Mutating a nanobody against a DRTGG domain protein

The target was a DRTGG domain protein from candidate-phylum bacteria: MNKFTVETVKNLIPCKECYVVEPERCVSSICASDLMSEVLIIAQKDGIIVTNLLNIQTIRTAEMVEASAIVFVRGKKPTKEMVELAKKSGISIYVTDKGMFETCGMLYEKGLSMLI

The starting binder was a 120-residue nanobody: QVQLQESGGGLVQAGGSLRLSCAASGSTSGIKAMGWYRQAPGKEREQVAGIRVTGRTFYADSVKGRFTISRDNDTVYLQMNSLKPEDTAVYYCAAYSDAPESGSALYDYWGQGTQVTVSS

Predicted starting complex, target first:
Amino acid sequence: MNKFTVETVKNLIPCKECYVVEPERCVSSICASDLMSEVLIIAQKDGIIVTNLLNIQTIRTAEMVEASAIVFVRGKKPTKEMVELAKKSGISIYVTDKGMFETCGMLYEKGLSMLI
Amino acid sequence: QVQLQESGGGLVQAGGSLRLSCAASGSTSGIKAMGWYRQAPGKEREQVAGIRVTGRTFYADSVKGRFTISRDNDTVYLQMNSLKPEDTAVYYCAAYSDAPESGSALYDYWGQGTQVTVSS
Repeated sequence: MNKFTVETVKNLIPCKECYVVEPERCVSSICASDLMSEVLIIAQKDGIIVTNLLNIQTIRTAEMVEASAIVFVRGKKPTKEMVELAKKSGISIYVTDKGMFETCGMLYEKGLSMLI
Repeated sequence: QVQLQESGGGLVQAGGSLRLSCAASGSTSGIKAMGWYRQAPGKEREQVAGIRVTGRTFYADSVKGRFTISRDNDTVYLQMNSLKPEDTAVYYCAAYSDAPESGSALYDYWGQGTQVTVSS
């Protein structure tokens, strides 16, 4: 069984670190969705949220589900307000130039999965 | 539209308990999560506890073991035990809802707030 942490996410996908907090915090699953109501239903604690939705509500949703990290796809960068909220909530933010399908595929190959 | 009404705030001595209530009304069928935030004087608003439509809950580290969030229909409760002066704040109820036209994001709705004061 592979154990992943926030610190090791950079080895899972080609990404940039917008903000990293609590580098030893677990990362055990992914939830890939642009629909935040779906994230609230299915996301697991200590997961990664993978999304196109560049919105402050994405950070608030991540806080509610106790996500360890968010990966924004297609090179989308969060605003300062989003980063500040994530910092207070203990949520790391990564950005990848890859699209949703490729990002999810890479995470899945490394041993992360989503329970639906 | 969703309307939120908080109640149950007040003055309590350290070590005491209070129970906050938040009743949601209006177009409540789209609510996917509800929770409590608080704001102390001179500080930023912070999340205290939340409950998802699935029943799963979240608590800030500062309140774990002391506060319990629960829901009965469209009313959410926050049971606050072993209160400390540091818990003094205005407590706000929030609801996160989808709407038929919302697309990807949630709408957030907020109550007016209820004061909790914990004296030493």

The site was mostly helical, with the target's hydrophobic M36, L40, I41, M64 and V65 lying among polar and charged residues such as S37, Q57, R60, E63 and E66. The nanobody met it with K32 and A33 from CDR1, R52, T54, R56 and F58 from CDR2, and Y96, S104, L106 and D108 from CDR3, helped by framework E44 and Q47. Numbering runs sequentially along each chain, without an antibody scheme. Structures and outcomes alike were computed, and no assay stands behind any verdict.

L106V was predicted to be equivalent to the starting design. This CDR3 leucine had rested against the target's M36, S37 and L40. Valine is shorter but still hydrophobic, which may have sufficed, although the variant could not be placed reliably enough to tell.

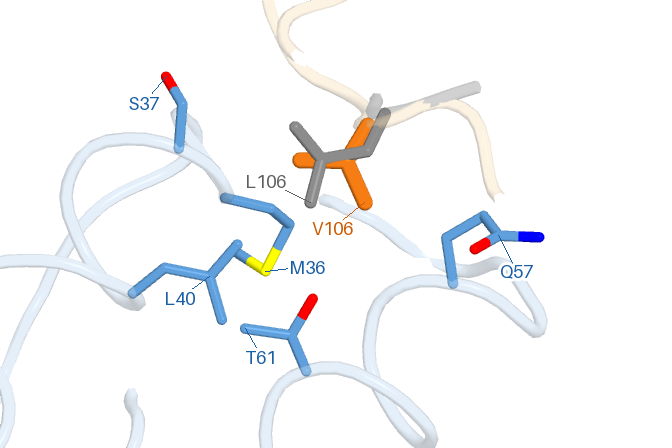
L106V, with the old side chain in gray, the new one in orange, and target residues including M36, S37 and L40 in blue. In every panel, a dashed line is a polar contact in that particular model; a bond that most other predictions lack is treated as absent in the text.

For Y96R, the binding outlook was likely negative. The CDR3 tyrosine had lain against the target's M64, and the variant had no dependable pose. A charged side chain was presumably a poor substitute for a ring beside that methionine.

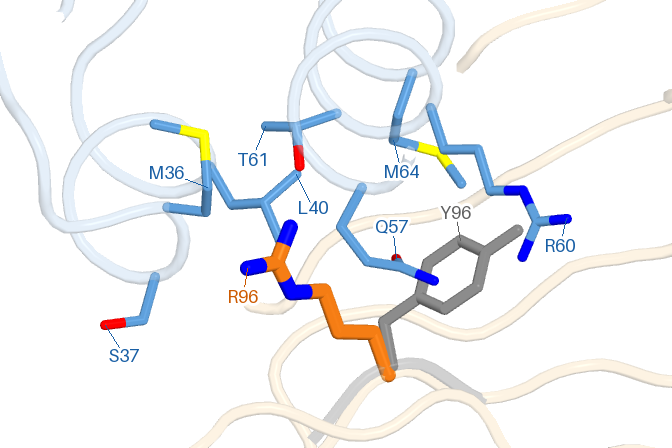
Y96R laid onto the earlier design's pose, near target L40, R60 and M64.

Y96F left modelled binding about as it was. Phenylalanine kept the contact with target M64, though the binder's R52 lost its own contact there. The tyrosine hydroxyl thus seemed dispensable, but with nothing gained, the starting design stayed the best so far.

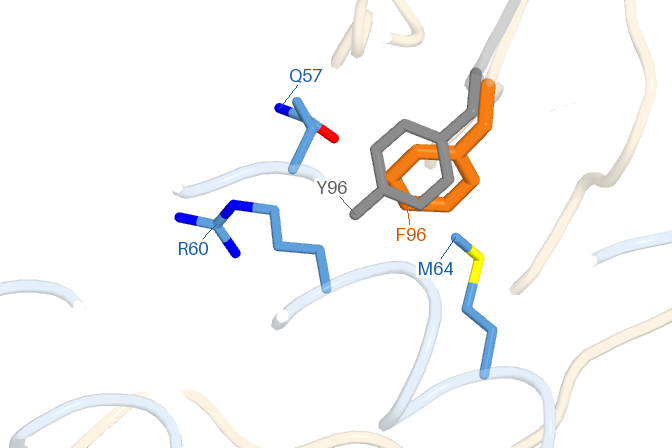
Y96F beside target Q57, R60 and M64.

The T54V+R56Y variant was expected to bind less avidly than the starting design. In CDR2, T54 had touched target I41, and R56 had hydrogen-bonded to the backbone of target A43. Losing that bond is a plausible cost, but the new pose was uncertain and the two mutations cannot be separated.

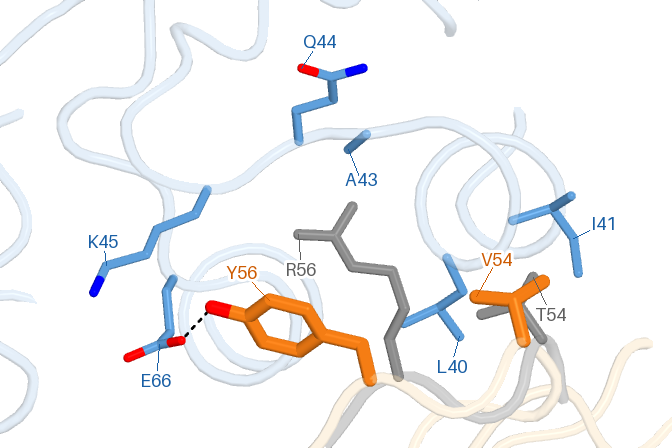
T54V+R56Y with target I41, A43, Q44 and their neighbours.

F58D came out weaker than the start in the prediction. The CDR2 phenylalanine had leaned on the target's E66. No trustworthy geometry emerged, but an aspartate here would probably be repelled by that glutamate and the nearby target E63.

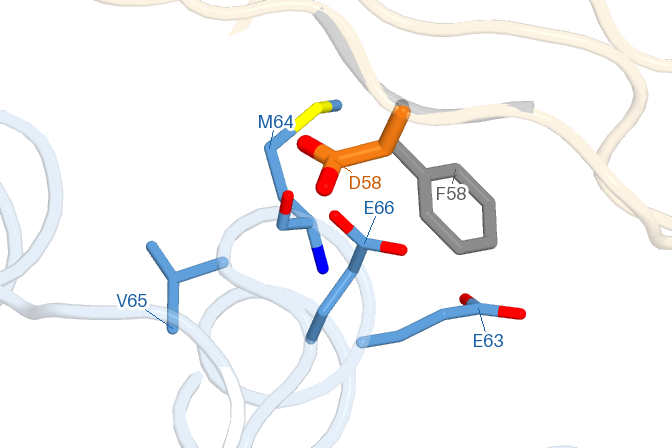
F58D laid onto the earlier design's pose, near target E63, M64, V65 and E66.

With I51V+D98L, the predicted effect on binding was unfavourable. I51 in CDR2 had only grazed target M64, as D98 in CDR3 had target S37. Such marginal contacts do not explain the loss, and the variant's placement was unresolved.

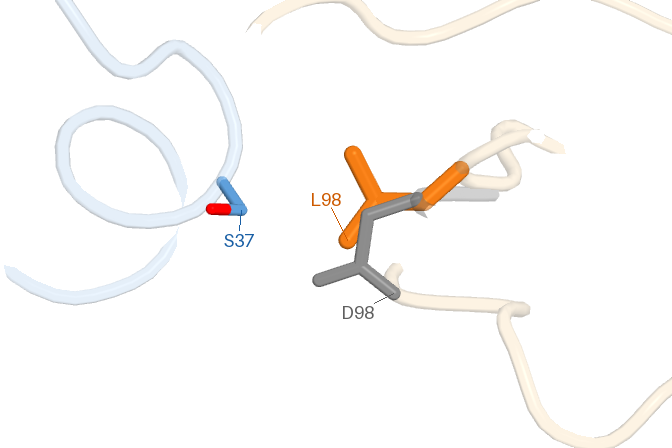
D98L beside target S37.

A33I+F58K weakened computed binding. The small CDR1 alanine had sat against target L40 and M64, where isoleucine may have been too bulky, while lysine replaced the ring next to target E66. Without a reliable pose or the single mutations, neither change could be blamed.

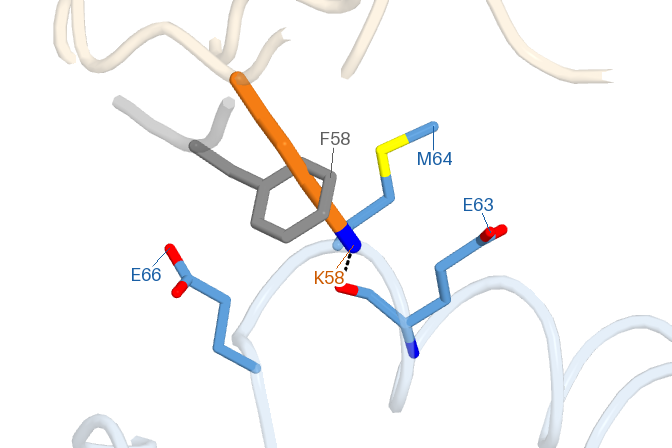
F58K with target E63, M64 and E66.

The S104G variant was predicted to bind more avidly than the start, and it became the best design so far. The CDR3 serine had hydrogen-bonded to the backbone of target D34 and touched target L53. Glycine gave up both, keeping only the main-chain hydrogen bond with target M36. The contacts alone do not explain the gain; perhaps glycine's conformational freedom let the loop sit with less strain.

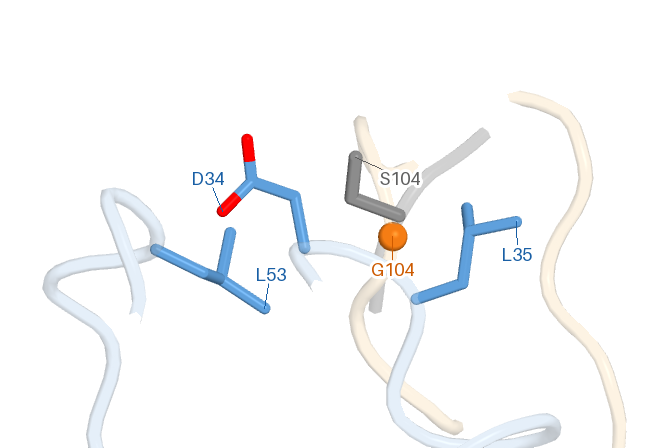
S104G near target D34, L35 and L53.

Against the S104G design, A33W+R52Y was modelled as weaker. R52 had donated hydrogen bonds to the backbone of target L40 and A43 while lying along L40, M64 and V65, and the binder's A33 shared part of that surface. Tyrosine cannot reproduce arginine's bonding, and tryptophan needs far more room than alanine. Either could account for the loss, and the pose was left in doubt.

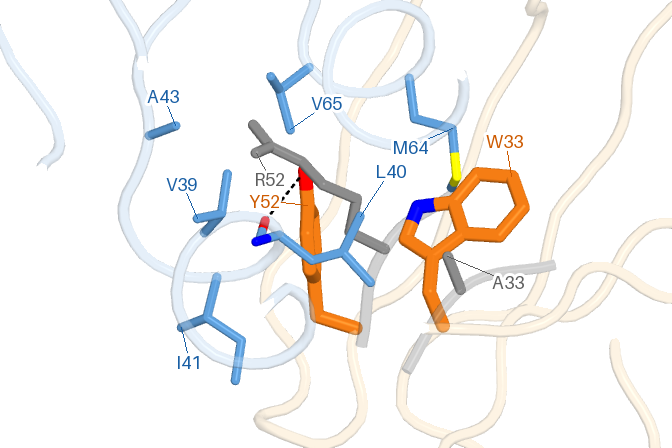
A33W+R52Y with target residues including L40, A43, M64 and V65.

For V53M+T54F, the computed outlook was strongly negative. Both CDR2 residues had faced target I41, V53 only glancingly. The variant found no convincing placement, so crowding by the larger side chains is only a guess.

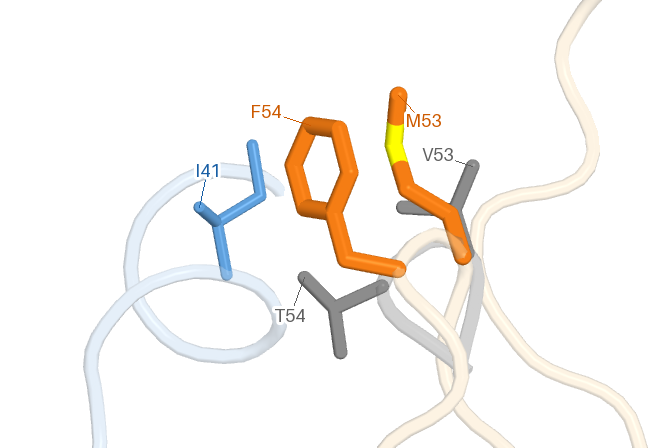
V53M+T54F beside target I41.

G103P reduced predicted binding. This CDR3 glycine had merely brushed target D34 and L53, so little direct contact was at stake. Proline restricts the backbone and may have disturbed the adjoining G104's bond to target M36, though the structure was too uncertain to show it.

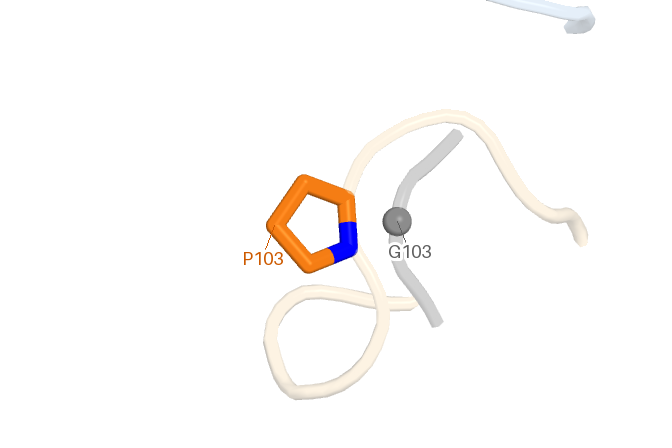
G103P, with no target residue close enough to be drawn.

The K32W+V53L variant was expected to bind far less avidly than the best design so far. K32 in CDR1 had rested on target S37, with the binder's V53 at the edge of target I41. No clear pose resulted. Both pairs that enlarged position 53 had fared very badly, suggesting limited room, but each also introduced a large aromatic residue.

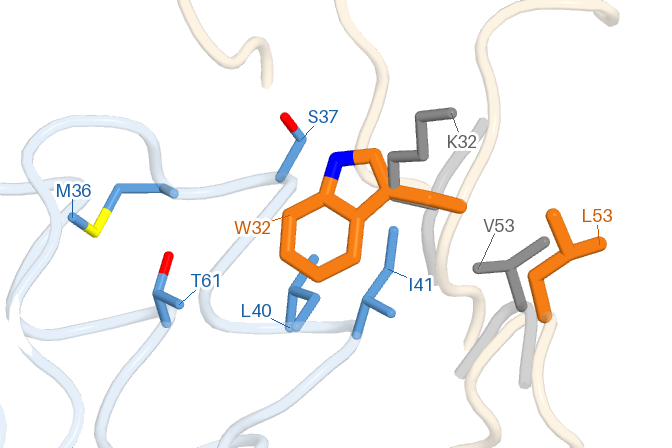
K32W+V53L laid onto the earlier design's pose, near target S37, L40 and I41.

F58H+L106K was predicted to be far weaker than the S104G design. Histidine altered the ring beside target E66, and lysine put a charge where leucine had covered target M36, S37 and L40. Since valine had been tolerated there, burying a charge is an attractive explanation, though the mutations came together and the new contacts could not be established.

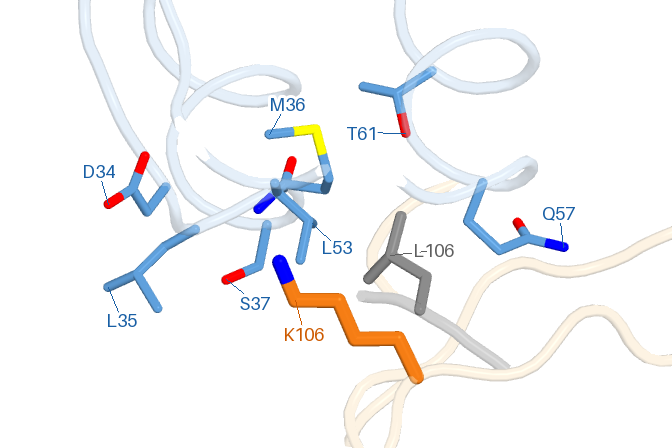
L106K laid onto the earlier design's pose, near target M36, S37 and Q57.

For R56Q+F58K, the predicted outlook was strongly positive, and both mutations joined S104G in the best design so far. R56, which by then hydrogen-bonded to target Q44, became a glutamine that only skimmed target A43. K58 kept the contact with target E66, reached M64 and hydrogen-bonded to the backbone of E63. Elsewhere, the binder's K32 gained target L40 and I41 and its D98 settled against target S37, while G104 lost its bond to target M36.

Lysine plausibly suited this acidic edge, where aspartate had done poorly. Yet F58K had also been part of a losing pair with A33I, so context evidently mattered, and it cannot take sole credit.

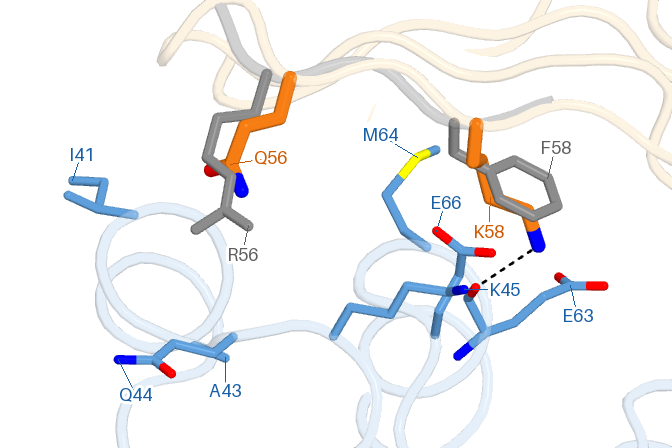
R56Q+F58K with target residues including A43, Q44, E63, M64 and E66.

K32A, made on this new background, weakened modelled binding. Lysine had spanned target S37, L40 and I41, whereas alanine reached only S37. The lysine's long aliphatic stem was probably providing useful hydrophobic contact, and the return of the bond between binder G104 and target M36 did not compensate.

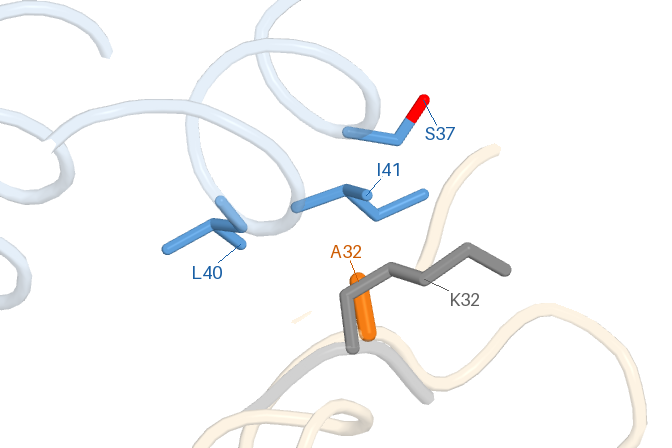
K32A beside target S37, L40 and I41.

The R52L variant was predicted to bind far less avidly than the best design so far. Leucine still touched target L40 but lost the backbone hydrogen bonds to L40 and A43 and the contacts with M64 and V65. The binder's K32 also came away from target L40 and I41, and its A33 from L40. In CDR3, G104 regained its bond and A105 met target Q57, without rescuing the result. Arginine appeared both to anchor CDR2 and to help seat CDR1.

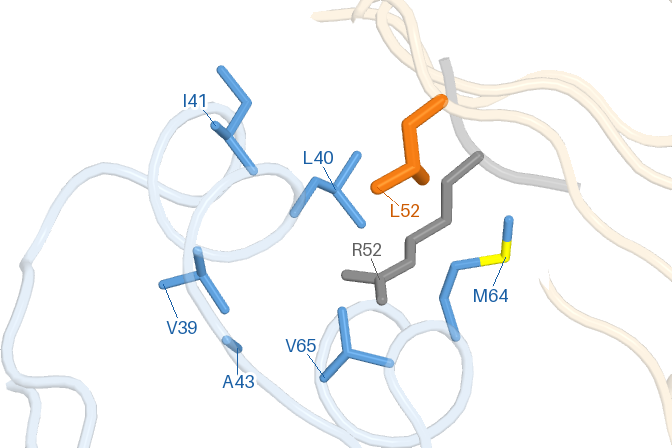
R52L with target residues including L40, A43, M64 and V65.

Y96L+Y107D was computed to be stronger than the best design so far, and was kept. In CDR3, Y96 had by then contacted target R60 and M64, and leucine contacted L40 and R60 instead. Y107 had no consistent partner, and aspartate only grazed target Q57. In the framework, Y37 gained a hydrogen bond to target E63 and W110 met target R60. The binder's G104 recovered its bond to target M36, while its K32 lost target I41 and its D98 lost target S37. A smaller hydrophobic residue at 96 may have let the framework approach, but neither mutation was tried alone.

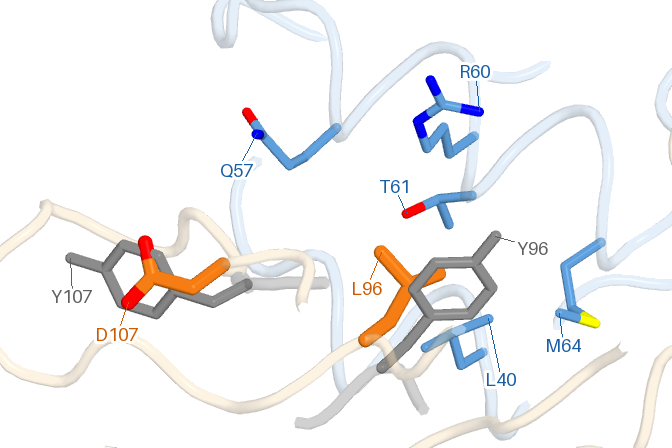
Y96L+Y107D with target residues including L40, Q57, R60 and M64.

The best design overall carried R56Q+F58K+Y96L+S104G+Y107D: QVQLQESGGGLVQAGGSLRLSCAASGSTSGIKAMGWYRQAPGKEREQVAGIRVTGQTKYADSVKGRFTISRDNDTVYLQMNSLKPEDTAVYYCAALSDAPESGGALDDYWGQGTQVTVSS

It was predicted to bind far better than the start, with moderate confidence in the modelled interface.

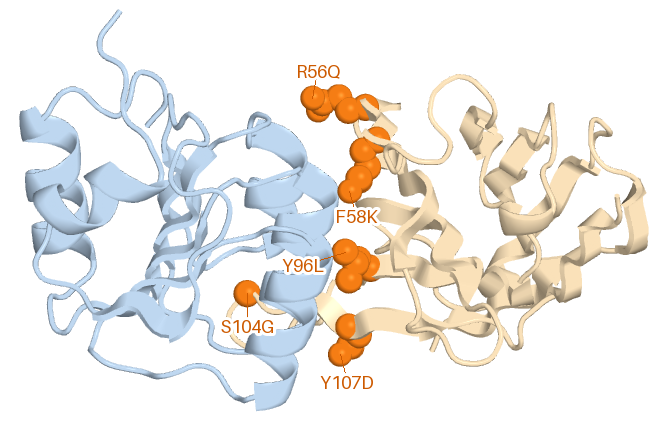
The whole final complex, with the target in pale blue, the binder in pale orange and the side chains that differ from the start as orange spheres.

Taken together, the predictions favoured a binder that covered the target's M36, L40 and M64 and hydrogen-bonded to the backbone around them. On the binder, the clearest needs were arginine at 52 and a long side chain such as lysine at 32. Lysine at 58, paired with glutamine at 56, suited the target's acidic edge. CDR3 did best with glycine at 104 and hydrophobic residues at 96 and 106, the leucine at 96 arriving together with aspartate at 107. The binder's D108 bonded to target Q57 and R60, and framework Y37, E44, Q47 and W110 completed the interface, though none of these was varied.

The predictions argued against aspartate at binder position 58, arginine at 96 and proline at 103. With less certainty, because the mutations came in pairs, they also disfavoured lysine at 106, bulkier residues at 33 and 53, and aromatic rings at 32, 52, 54 and 56.